# Interface mutations in a minibinder against endoribonuclease YbeY

The starting design was a 64-residue minibinder that rested its first and third helices, together with a loop, against endoribonuclease YbeY from an Actinomycetota bacterium.

Target sequence: MPFKDCISRFRLNSCWQFTEGFNLKVFVLNRQDKIIIDLNLFKKVASYIAGKFDRDNKTELNVIFTDRNEIRQLNKKYRNKDIPTDVLSFSYNQIVDQKSRKIKEAFNREHGFSMVGEIIISPEVALENIDSSIKDSDKDWNLNRELSLLIIHGILHIYNYDHEERYDRIGMESLQNSLINDVRINFNI

Starting binder sequence: MKKKKGRFDFLELLDMAEKAAKNKDAAEELAKEYGLDDIDVDDVKNDEDLIDAAAEILIKLAKK

Co-folded model of the target and the binder:
């Protein structure tokens, strides 16, 4: 059999190899020029990780790399913190404002795809946060690993609310560690 | 400026659409600001029509 156990059907958080029928689009937007970013790598990483959790047809996810100043402005506007941060994530499956939810629903009907979330990252701030001991042993790997970890954090946040599953802090840390190790192996980072 | 190249993120689009959904004048002002001349709010009769107009503005801005 060249296919890998495609007869079996399990939940995504169970061991399986087949998720036919899902149609997730990931867009990676680069809005900064301070740090060189391999956009194709992170499109693949985000698609791979989000594909493990996405259960809907015709969904969209944005990953946005922005500069320190722009992410500081977003952090101030949406989190009331006037300080740069490495990542902000927004889930659009749980929009509380009823008018905003109706607008999103109308947009999804006309667009044909549902925007489930956005992950906004400052590579500048991520680079500053890298542990120097790890940096000494694998500098280029450390930044790609750090950005992948931030993408994983954002995806878990977006889909954790969407799936109504509860993860305590220890469970979330264990899942994140498993996912980053999987990414390191599959994308050689 | 390279920072504004490409598509609006959805957070920006949603913020603009919410502003446009306040009333007819707000929707018309936003459409004019971004050169969306084919959006006509004269037929808006209720909040649902206004929400549909705001969604149309959002869709046209997303098609960059």
């Amino acid at each position: 059999m060249p296919f890998k156990d495609c007869i079996s059907r399990f939940r995504l958080n169970s061991c399986w190899q087949f998720t036919e029928g899902f149609n997730l689009k990931v867009f990676v937007l680069n809005r900064q020029d301070k740090i060189i970013i391999d956009l194709n790598l992170f499109k693949k990483v985000a698609s791979y990780i989000a594909g493990k959790f996405d259960r809907d047809n015709k969904t969209e996810l944005n990953v946005i790399f922005t500069d320190r100043n722009e992410i500081r402005q977003l952090n101030k506007k949406y989190r009331n913190k006037d300080i740069p941060t490495d990542v902000l994530s927004f889930s659009y499956n749980q929009i509380v404002d009823q008018k905003s939810r109706k607008i999103k629903e109308a947009f999804n009907r006309e667009h044909g795809f549902s925007m489930v979330g956005e992950i906004i990252i400052s590579p500048e701030v991520a680079l500053e946060n890298i542990d120097s001991s790890i940096k000494d042993s694998d500098k280029d790997w450390n930044l790609n690993r750090e950005l992948s970890l931030l993408i994983i954090h954002g995806i878990l946040h977006i889909y954790n609310y969407d799936h109504e599953e509860r993860y305590d802090r220890i469970g979330m840390e264990s899942l994140q560690n498993s996912l980053i190790n999987d990414v390191r192996i599959n994308f050689n980072i | 400026m390279k920072k504004k190249k490409g598509r609006f993120d959805f957070l920006e689009l949603l913020d603009m659409a919410e502003k446009a959904a306040k009333n007819k004048d707000a929707a018309e002002e936003l459409a004019k600001e971004y050169g969306l001349d084919d959006i006509d709010v004269d037929d808006v009769k209720n909040d649902e029509d206004l929400i549909d107009a705001a969604a149309e503005i959002l869709i046209k801005l997303a098609k960059k």

In the binder's loop and helix 1, Asp9 and Glu12 formed salt bridges with target Arg31, while Phe10 and Leu11 met an aromatic patch that included target Tyr78, Phe90 and Tyr92. Helix 3 lay along the target helix bearing Ile103 and Phe107. All structures were predicted, and all changes in binding were computed from them rather than measured. Each variant was made from, and compared with, the current lead, initially the starting design.

## 1. Position 14

Tryptophan in place of Leu14 left predicted binding essentially unchanged. Leucine had only grazed target Ile95, Ser100 and Ile103, whereas the indole pressed against these and also Lys104 and Met115. Binder Phe10 and Glu18 lost contacts, possibly offsetting the gain, and the mutation was not kept.

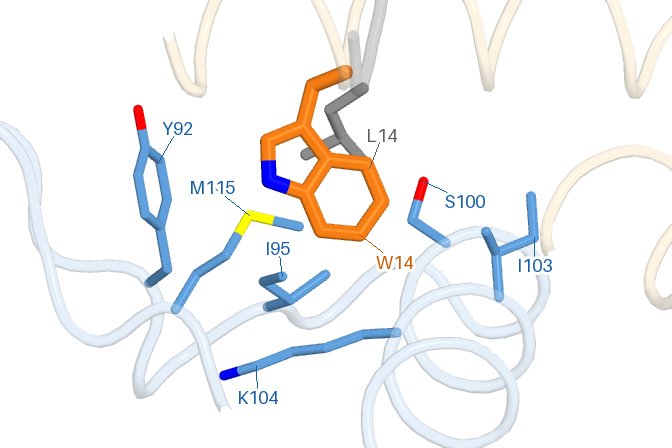
Tryptophan (orange) in place of Leu14 (gray), with target residues including Ile95, Ile103 and Met115 in blue. Each close-up shows one of several predicted models, with close polar atoms joined by dashes; some don't hold up in repeat predictions, and the text doesn't count them.

## 2. Position 11

Glutamine in place of Leu11 increased predicted affinity, and the variant became the current lead. This helix 1 residue stayed against target Tyr78 and Phe90 and added packing and hydrogen bonds with Tyr92, while binder Asp15 gained a hydrogen bond to target Tyr78. An amide probably suited these tyrosines, which offer polar groups as well as flat rings.

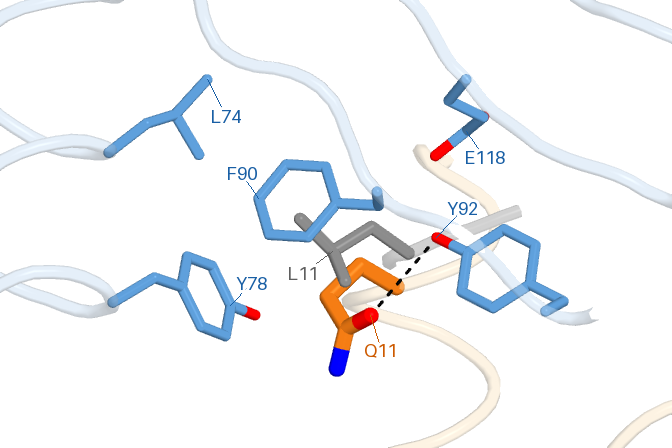
Glutamine in place of Leu11, with target Tyr78, Phe90 and Tyr92.

## 3. Positions 7 and 48

Alanine in place of Arg7, with glutamine in place of Glu48, was predicted to be neutral and was not retained. Loop residue 7 lost its salt bridge to target Glu60 and its backbone hydrogen bond to Arg31; residue 48, in helix 3, lost its salt bridge to target Lys102. These interactions apparently contributed little.

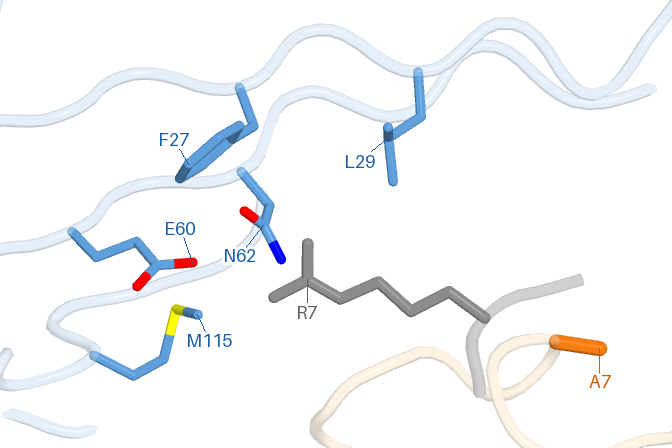
Alanine in place of Arg7, with target Leu29, Glu60 and Asn62.

## 4. Position 17

Valine in place of Ala17 was disfavored by the calculation, so alanine stayed. Both residues touched target Ile103, but the hydrogen bond from binder Gln11 to target Tyr92 and the salt bridge from binder Glu48 disappeared. The branched side chain may have shifted helix 1.

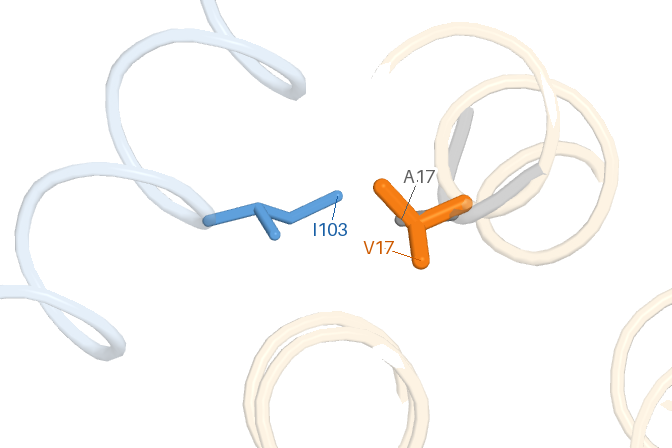
Valine in place of Ala17, with target Ile103.

## 5. Position 59

With lysine in place of Ile59, predicted binding was about the same, and the current lead stood. Lysine preserved the contacts from helix 3 to target Phe107 and Glu110 and formed a salt bridge with the latter. The cost of desolvating the charges may have cancelled their attraction.

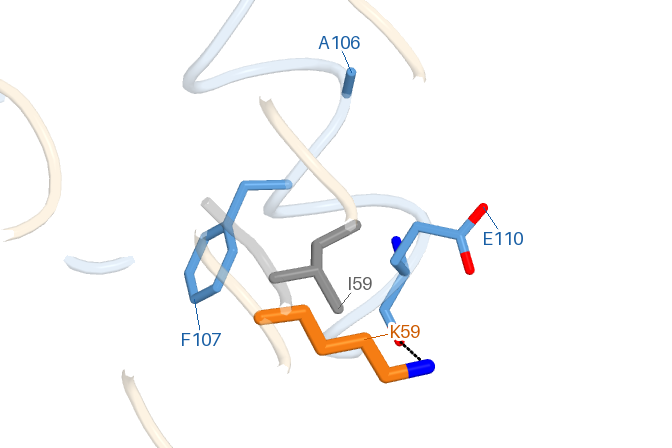
Lysine in place of Ile59, with target Ala106, Phe107 and Glu110.

## 6. Positions 15 and 51

Leucine in place of Asp15 and valine in place of Ile51 were together predicted to be neutral, and neither was kept. Leu15 still touched target Tyr78 but gave up the polar bonds to it and to Lys77. The shorter Val51 no longer reached target Ile103. The lost contacts seemed dispensable, although opposing effects could not be excluded.

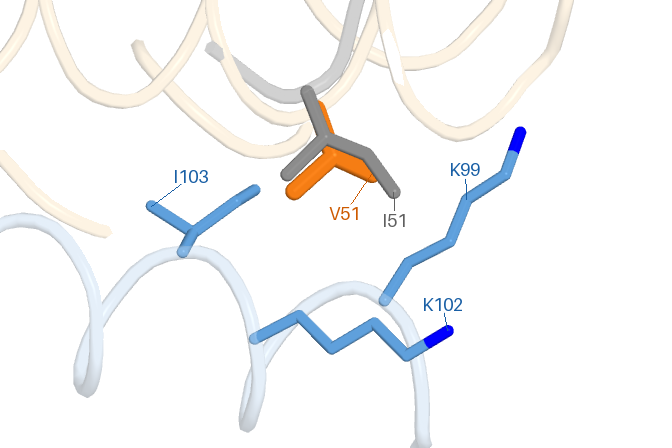
Valine in place of Ile51, with target Lys99, Lys102 and Ile103.

## 7. Position 62

Tyrosine in place of Ala62 gave a better predicted binder, which became the current lead. From helix 3, alanine had reached only target Phe107. Tyrosine also lay against target Glu60, His111 and Met115 and hydrogen-bonded to target Glu60 and Asn62. A ring tipped with a hydroxyl plausibly matched this partly hydrophobic, partly polar site.

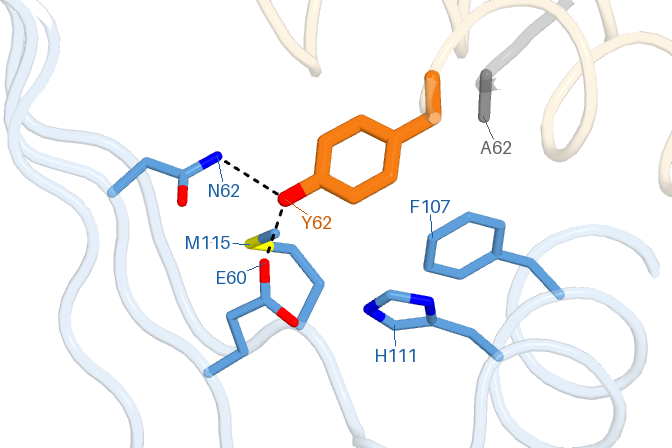
Tyrosine in place of Ala62, with target Glu60, Asn62, Phe107 and His111.

## 8. Position 4

Phenylalanine in place of Lys4 made no clear difference to predicted affinity and was set aside. The loop lysine had lacked a consistent partner, and the ring settled against target Arg31. Ordering the loop may have cost as much as this contact supplied.

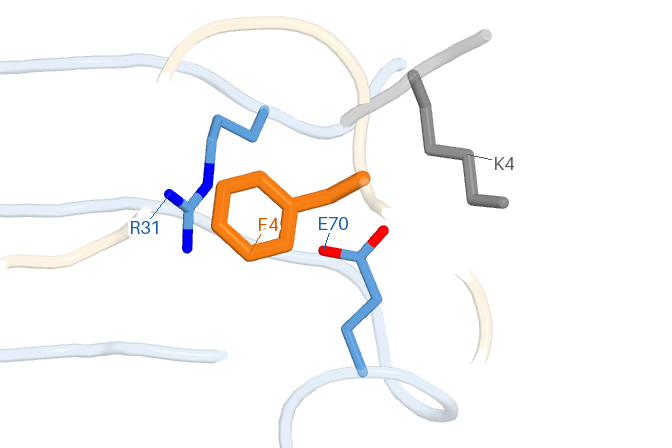
Phenylalanine in place of Lys4, with target Arg31 and Glu70 and the earlier binder overlaid on the new pose.

## 9. Positions 9 and 59

Glutamate in place of Asp9, with leucine in place of Ile59, improved predicted binding, and both were carried forward. The longer loop residue kept its salt bridge to target Arg31 and reached Leu74, with Glu70 replacing Glu118 as the nearby like charge. Leu59 added target His111 to the existing contacts, and binder Ala55 met target Ile103. Closer packing at either site could have been responsible.

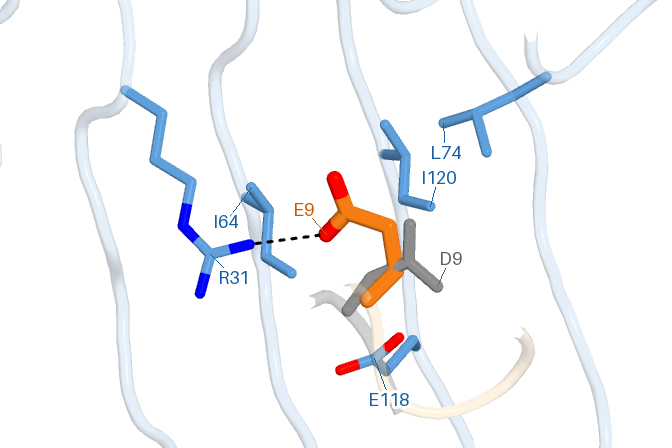
Glutamate in place of Asp9, with target Arg31, Leu74 and Ile120.

## 10. Positions 48 and 62

Glutamine in place of Glu48 and asparagine in place of Tyr62 reduced predicted binding and were discarded. The salt bridge to target Lys102 vanished, and the small asparagine touched only target Phe107. Because Gln48 had been tolerated in variant 3, losing the tyrosine was the likelier cause.

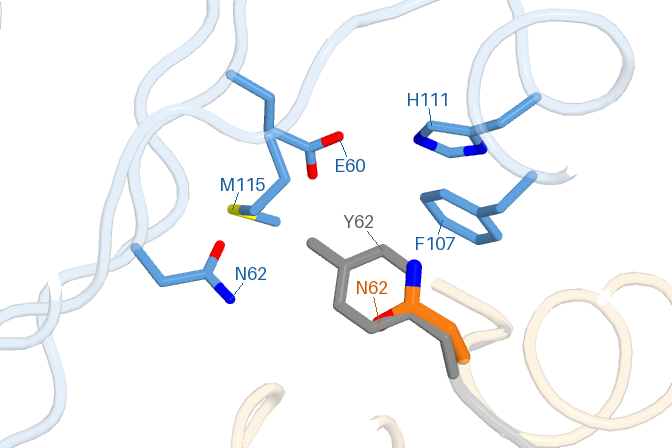
Asparagine in place of Tyr62, with target Glu60, Phe107, His111 and Met115.

## 11. Positions 7 and 18

Proline in place of Arg7, with threonine in place of Glu18, was favored by the calculation, making this variant the current lead. Arg7 by then had no persistent contact, whereas proline rested on target Arg31. In helix 1, Thr18 maintained the hydrogen bond to target Ser100 and shifted its packing to Lys99. Proline may also have stiffened the loop, but the mutations were not tested separately.

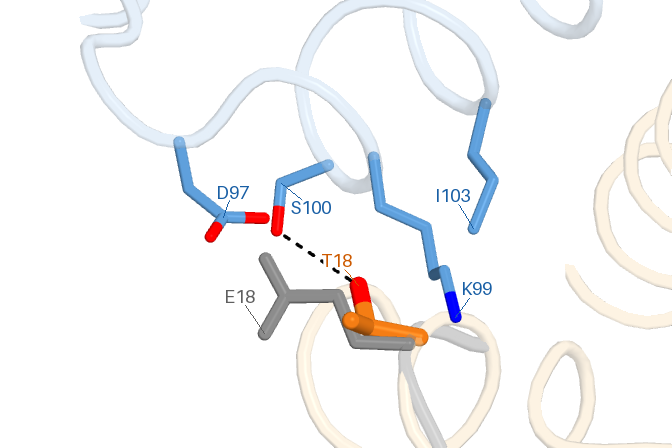
Threonine in place of Glu18, with target Lys99 and Ser100.

## 12. Position 58

With glycine in place of Leu58, predicted affinity decreased, and leucine was retained. Contact with target Phe107 nearly disappeared, and binder Ala54 and Ala55 lost touch with target Ile103. Glycine removed hydrophobic surface and probably loosened helix 3.

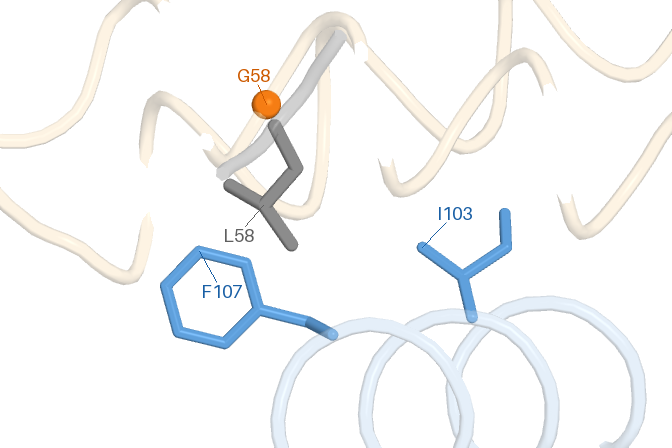
Glycine in place of Leu58, with target Ile103 and Phe107.

## 13. Positions 9 and 58

Valine in place of Glu9 and tyrosine in place of Leu58 produced a far poorer predicted binder, which was dropped. Val9 lost the salt bridge to target Arg31 and the contact with Ile64. Tyr58 touched target Ile103 as well as Phe107, but binder Thr18, Ala54 and Ala55 lost contacts. The ring may have wedged the helices apart, although this variant alone could not assign the loss.

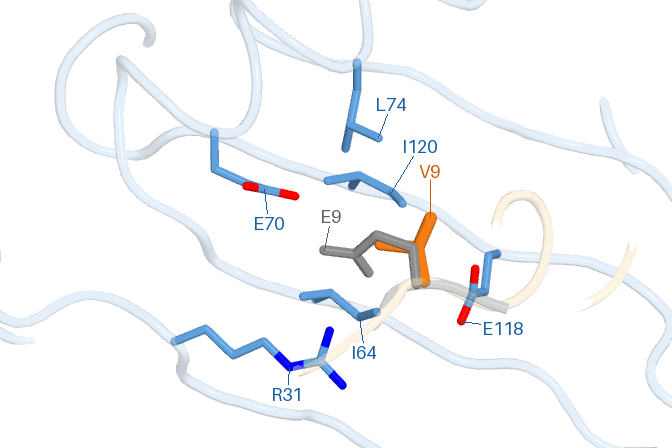
Valine in place of Glu9, with target Arg31, Ile64 and Glu70.

## 14. Position 55

Arginine in place of Ala55 was predicted to be deleterious and was not adopted. It retained contact with target Ala106 but not Ile103, and binder Thr18 lost its contact with target Lys99. A long, charged side chain probably fitted poorly where the helices approached closely.

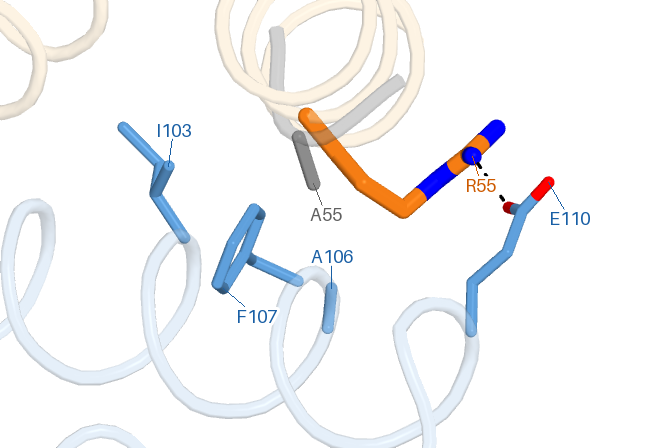
Arginine in place of Ala55, with target Ile103 and Ala106.

## 15. Position 9

Valine in place of Glu9, on its own, left predicted binding about unchanged, so glutamate remained. Valine lost the salt bridge to target Arg31 but kept Leu74 and Ile120, gained Phe90 and removed a charge near Glu70 and Glu118, perhaps an even trade. This implicated Tyr58, alone or combined with Val9, in the large predicted loss of variant 13.

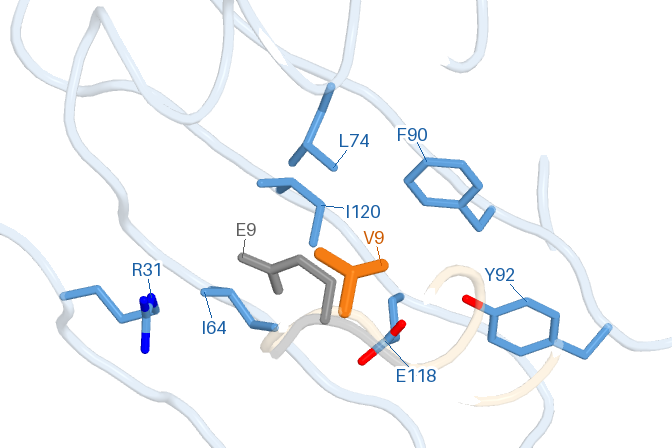
Valine in place of Glu9, with target Leu74, Phe90 and Ile120.

## 16. Positions 10 and 62

Valine in place of Phe10, with arginine in place of Tyr62, was strongly disfavored by the calculation and was rejected. Val10 kept its backbone hydrogen bond to target Glu118 but fell short of Lys104 and Phe107. Arg62 formed a salt bridge with target Glu60 and a hydrogen bond to His111, yet lost target Asn62 and Met115. The new polar bonds apparently could not replace the aromatic packing, though each mutation's share was unresolved.

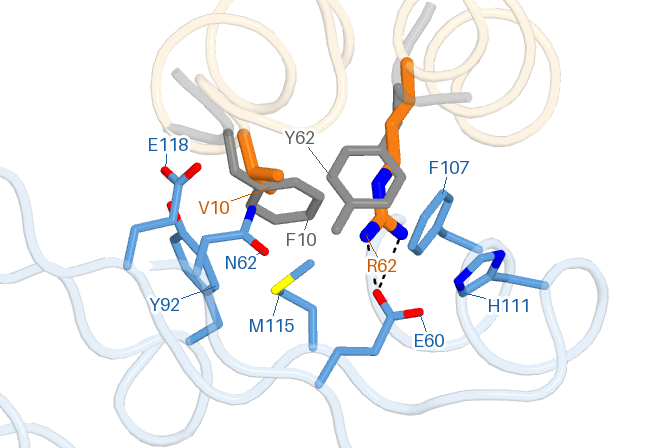
Arginine in place of Tyr62 and valine in place of Phe10, with target Glu60, Tyr92, Phe107 and Met115.

## The final design and the target's preferences

The best design was variant 11, a far better predicted binder than the start, with a confidently modelled interface. Its new residues were Pro7, Glu9, Gln11, Thr18, Leu59 and Tyr62.

Final binder sequence: MKKKKGPFEFQELLDMATKAAKNKDAAEELAKEYGLDDIDVDDVKNDEDLIDAAAEILLKLYKK

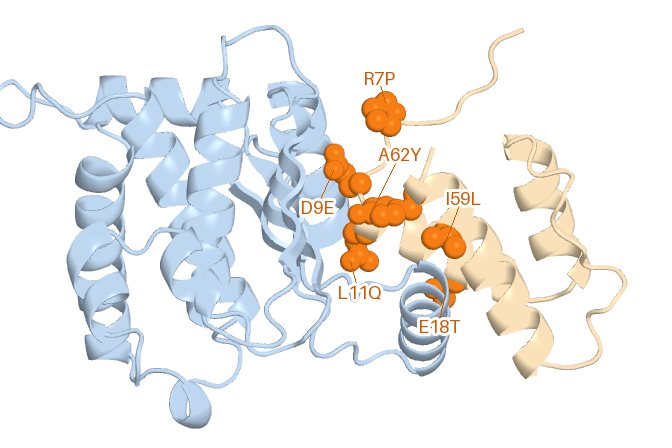
The final complex, with the target pale blue, the binder pale orange and the side chains that differ from the start as orange spheres.

The predictions favored a binder that covered the surface around target Phe107 and Met115 with aromatic residues at positions 10 and 62 and leucine at 58. The clearest gains combined packing with hydrogen bonds: Gln11 against target Tyr92, and Tyr62 reaching target Glu60 and Asn62. Glu9 with Leu59, and Pro7 with Thr18, were favored as pairs, although position 9 also tolerated valine. Facing target Ile103, the small alanine was preferred at positions 17 and 55.

The calculations argued against enlarging those alanines, stripping away the aromatic rings, or placing glycine, and probably tyrosine, at position 58. Extra bulk at positions 4 and 14 and a salt bridge from 59 brought no predicted benefit, suggesting that a close fit mattered more to this target than additional contacts or charge pairs.